Engineer: The target is a DUF892 family protein from Actinomycetes.
Target sequence: MRYQEVEKAIQQLIDAAGEDELHAFGLATITRLTTADLVDEADEEDLDEDARAALATALETVTTAGAAELRALLDRIDEGTLADGDMDPGLLIVLTALEHWTTFLEEHRRGELYELAIRSLEEVDYRVSAELDDFLAEPEMAAEYARIRQSLTA
Starting minibinder: LIEQYRRLTPEQQQRFKDWLLEQLEEFGMDPALDRRALSSGGLKFQAAVSRMRFRFNRRGVRFEEYLERIRQ

Analyst: Every structure and outcome here is computed, and no binding has been measured.

Engineer: The first round changes the binder's I2->N. How does it fare?

Analyst: It outperforms the start in silico and becomes the incumbent. In helix 1, isoleucine lay against the target's G85 and D86, with a backbone hydrogen bond to D86. The polar asparagine keeps only the packing against D86. Other contacts are lost too, so they don't explain the gain.

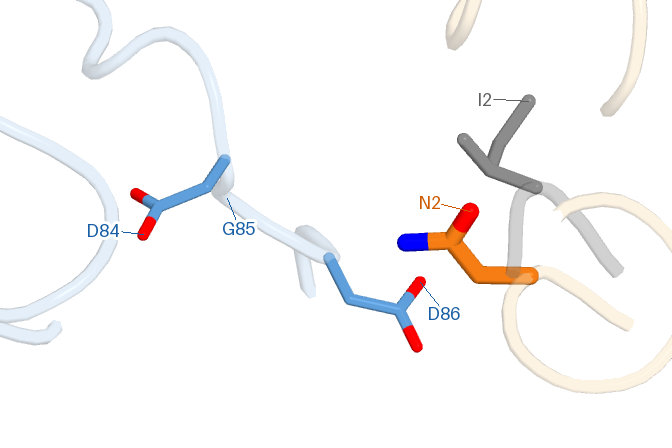
I2->N near target D84, G85 and D86, with the old side chain gray, the new one orange and target residues blue. Dashes in these pictures mark polar contacts in a single prediction; the discussion ignores those that don't recur across predictions.

Engineer: What about L33->R + A47->Q?

Analyst: This is a better predicted binder, and both changes carry forward. In helix 4, alanine only grazed target L92 and T96, whereas the longer glutamine rests against T96 and hydrogen-bonds to the L95 backbone. In helix 3, position 33 goes from no lasting contact to sitting near the similarly charged target R109. Glutamine looks the likelier contributor, but this round can't separate them.

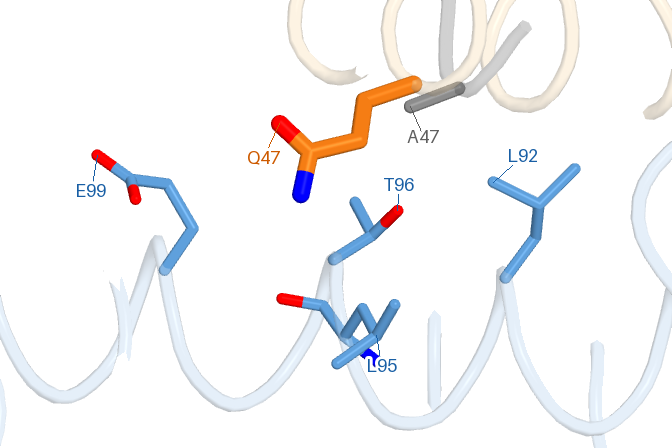
A47->Q beside target L92, L95, T96 and E99.

Engineer: And Q47->D + R59->L?

Analyst: That underperforms badly in silico. Aspartate still meets target T96 and gains a salt bridge to R119, but loses the bond to the L95 backbone, where its carboxylate has no hydrogen to donate. Leucine, also in helix 4, stays against target Q4 but forfeits arginine's salt bridge to E7. Either loss could matter.

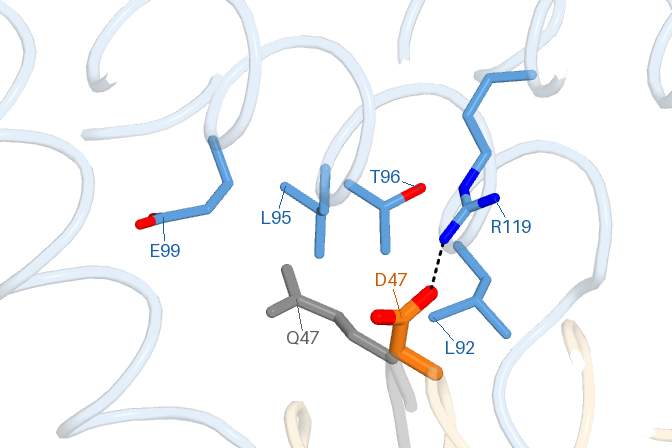
Q47->D among target L95, T96 and R119.

Engineer: What does Q46->H do alone?

Analyst: Predicted binding is about unchanged, so the incumbent stays. Glutamine in helix 4 leaned on target L92, which histidine only brushes. Meanwhile, binder N2 and R6 gain hydrogen bonds to the target's backbone at G85 and D84, perhaps compensating.

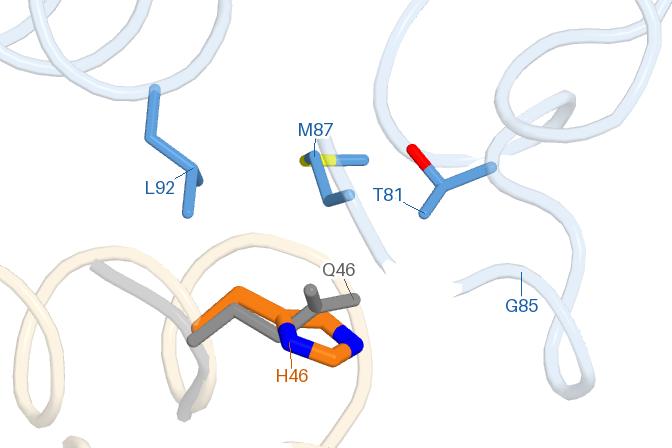
Q46->H near target G85, M87 and L92.

Engineer: How about N2->I + K44->F?

Analyst: The pair makes a poorer predicted binder. Isoleucine recovers its original contacts with target G85 and D86. In helix 4, phenylalanine removes a positive charge near target R71 but hardly reaches D78 and E99, polar partners ill suited to an aromatic ring. Neither change can take the blame alone.

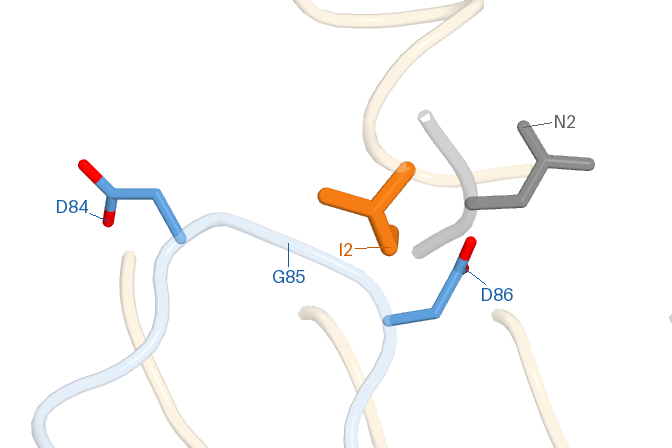
N2->I beside target D84, G85 and D86.

Engineer: Next is K44->I + R53->I.

Analyst: In silico, it underperforms by a wide margin. Lysine 44 sat near target R71, while arginine 53, on the same helix, had no persistent partner. Neither isoleucine engages the target. Replacing charges with hydrophobic, beta-branched side chains might unsettle the helix, but the contacts don't account for the drop.

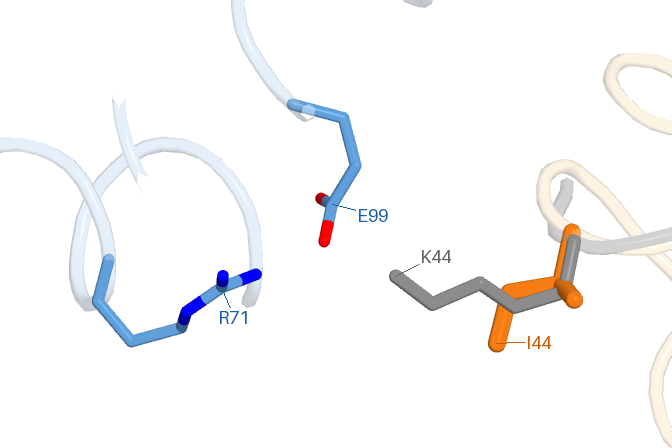
K44->I with target R71 and E99.

Engineer: What happens with L1->I + L43->V?

Analyst: It underperforms the incumbent in silico. Leucine 43 in helix 4 nestles against target D78, M87 and L95, which the shorter valine only skims. At the binder's N-terminus, isoleucine loses leucine's faint contact with target G85, D86 and M87. Reduced hydrophobic packing at 43 is a plausible cause, though it isn't isolated.

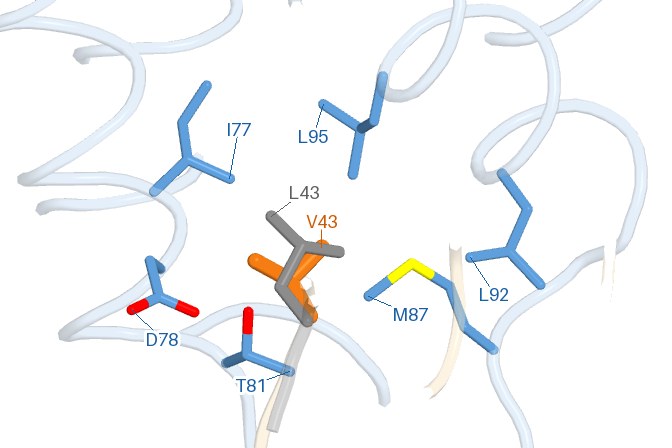
L43->V among target D78, T81, M87 and L95.

Engineer: And N2->D + R6->Q + L43->K + K44->E?

Analyst: A far poorer predicted binder results. It can't be placed reliably on the target, so the new contacts are unknown. The changes add negative charge where the binder met target D86, remove helix 1's salt bridge to D84, charge the side chain that faced M87 and L95, and reverse the charge near R71. Any could contribute.

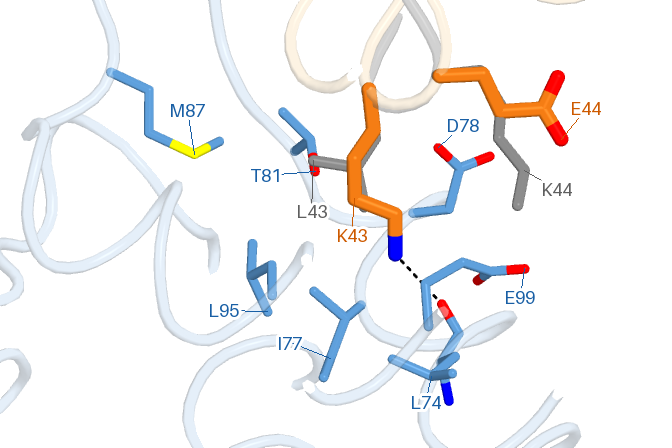
L43->K + K44->E with target D78, M87, L95 and E99.

Engineer: How does R6->I + R51->L compare?

Analyst: It underperforms heavily in silico. Isoleucine scarcely meets target D84 and can't form arginine's salt bridge. Leucine in helix 4 stays against target R119, without the charge repulsion, but loses T96. Elsewhere, binder F54 loses target I118, and binder R59 loses its bridge to E7, so the damage may extend beyond the changed positions.

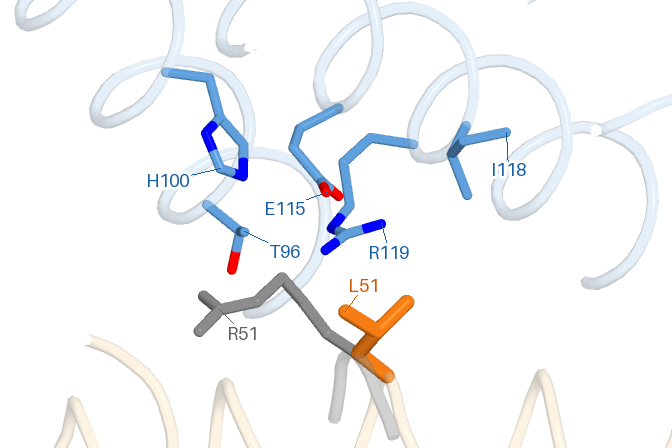
R51->L near target T96, I118 and R119.

Engineer: What of L1->I + R6->L + K44->E + R59->W?

Analyst: Here the predicted binder is poorer. Leucine 6 still touches target D84 and tryptophan just reaches Q4, but the salt bridges to D84 and E7 are gone. Glutamate 44 finds no stable partner, even in target R71, and position 1 remains marginal. The lost charge pairs are reasonable suspects.

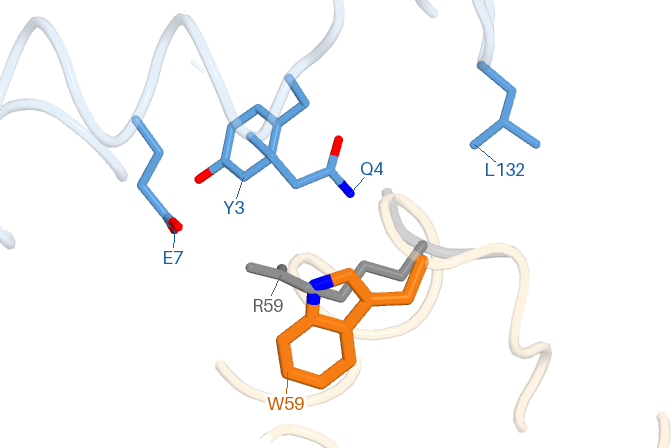
R59->W near target Y3, Q4 and E7.

Engineer: And R6->K alone?

Analyst: It performs on a par with the incumbent in silico and isn't adopted. Lysine keeps the salt bridge to target D84 without arginine's packing against it, suggesting that either positive side chain serves here.

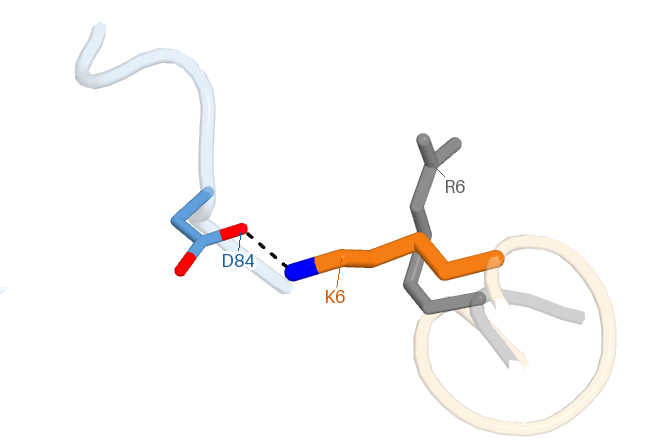
R6->K beside target D84.

Engineer: What comes of R6->G + M29->Q + Q46->H + R51->K?

Analyst: The combination underperforms in silico. Glycine abandons target D84 and may loosen helix 1. Loop residue 29 trades a glancing contact with target E7 for packing against Y114, and residue 46 shifts from target L92 to M87. Lysine 51 keeps its neighbors, adding a hydrogen bond to target H100 and a salt bridge to E115, but binder R55 loses its own E115 bridge. That looks more like an exchange than a gain.

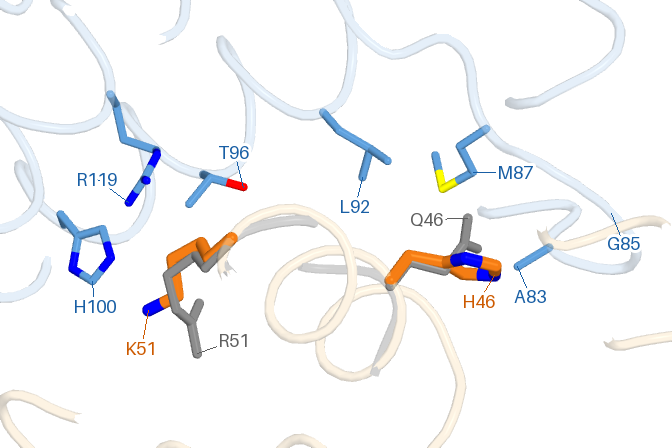
R51->K + Q46->H among target M87, L92, T96, H100 and R119.

Engineer: Now N2->I + E26->K + Q46->H + F63->A?

Analyst: This outperforms the incumbent in silico and replaces it. Isoleucine regains target G85 and the backbone bond to D86. Histidine leaves target L92 to settle against A83 and M87, hydrogen-bonding to the A83 backbone. Positions 26 and 63, in helices 2 and 5, stay clear of the target before and after. Since histidine alone was neutral and asparagine earlier beat isoleucine, the gain may depend on the combination or on those remote changes.

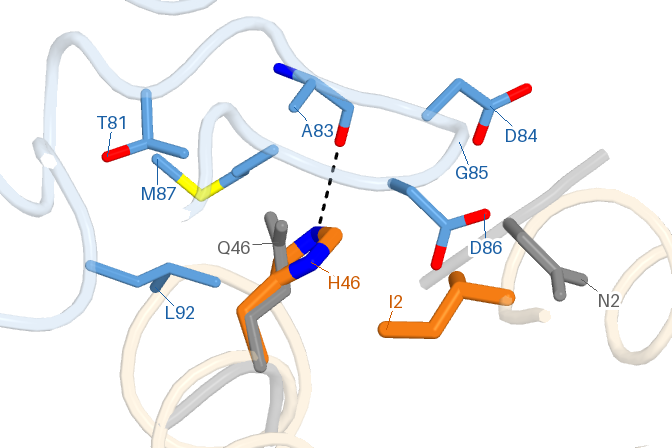
Q46->H + N2->I near target A83, G85, D86 and M87.

Engineer: How about M29->F + L43->P + H46->Q + Q47->A?

Analyst: It is a much poorer predicted binder, with no trustworthy arrangement on the target. Residue 29 had only skimmed target E7, but the other changes replace residues contacting D78, A83, M87, L95 and T96. Proline could also distort helix 4, though its share is unknown.

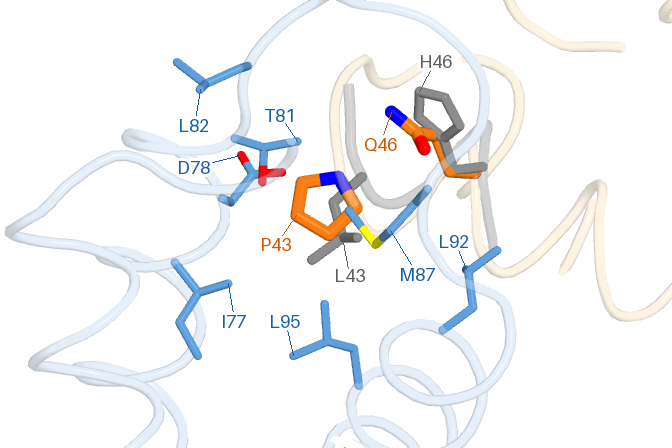
L43->P + H46->Q with target D78, M87, L92 and L95.

Engineer: What does Q47->A do by itself?

Analyst: It underperforms in silico. Alanine loses the hydrogen bond to the target's L95 backbone and makes only slight contact with L92 and T96. This isolates glutamine's contribution, which probably comes from its reach and its hydrogen-donating amide.

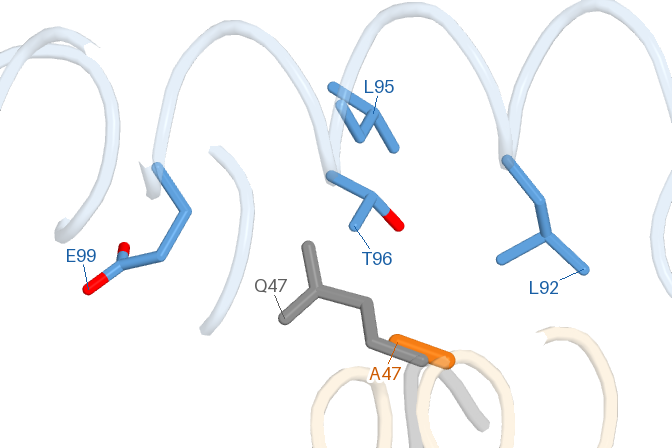
Q47->A beside target L92, L95 and T96.

Engineer: And A32->E + D34->E?

Analyst: That gives a better predicted binder and the new incumbent. Neither helix 3 position holds a contact with the target, before or after. Binder R55 no longer sits close to the positive target R119, and glutamate suits helices better than aspartate, but the contacts offer no clear explanation.

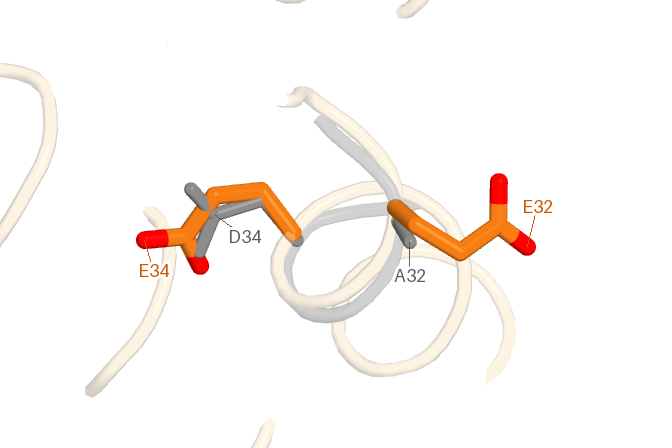
A32->E + D34->E, with no target residue close enough to be drawn.

Engineer: Which design is best overall?

Analyst: That one, a far better predicted binder than the start, with a confidently modelled interface. It carries E26->K + A32->E + L33->R + D34->E + Q46->H + A47->Q + F63->A, with isoleucine back at position 2.
Final sequence: LIEQYRRLTPEQQQRFKDWLLEQLEKFGMDPERERRALSSGGLKFHQAVSRMRFRFNRRGVRAEEYLERIRQ

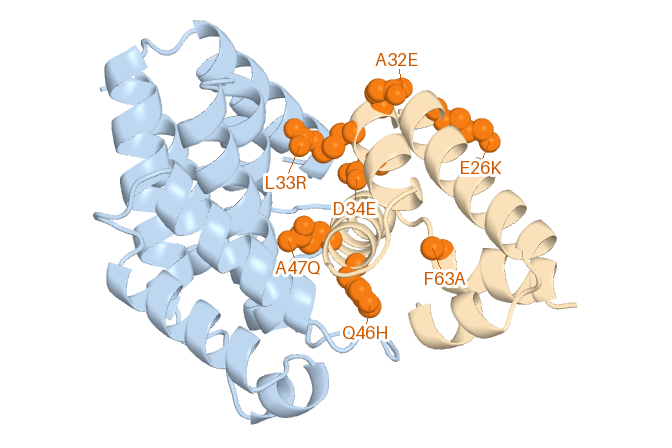
The final complex, with the target pale blue, the binder pale orange and side chains that differ from the start as orange spheres.

Engineer: So what does this target want from a binder?

Analyst: The predictions favor an interface carried by helix 4, mixing hydrophobic packing with positive charge. Leucine at 43 covers target M87 and L95. Glutamine at 47, the best-supported change, bonds to the L95 backbone. Histidine at 46 fits against target A83 and M87, though it brought no gain alone.

Binder R51 lies across target T96 and R119, and the aromatic F54 against Y3, I118 and E122. Binder R55 pairs with target E7 and E115, R58 with D125, and R59 with E7. Positions 54, 55 and 58 were never varied, so their importance is inferred from contacts.

Around that core, the binder's first two residues hold target D86, with no settled preference between isoleucine and asparagine at 2. In the final model, binder R33 pairs with target E112 and binder K44 with E99. Position 6 appears to accept arginine or lysine, although its bridge to target D84 is absent from that model.

The predictions disfavor alanine at 47. Less certainly, because the changes came in groups, they argue against aspartate there, valine, lysine or proline at 43, and removing the positive charge at 6, 44, 51 or 59.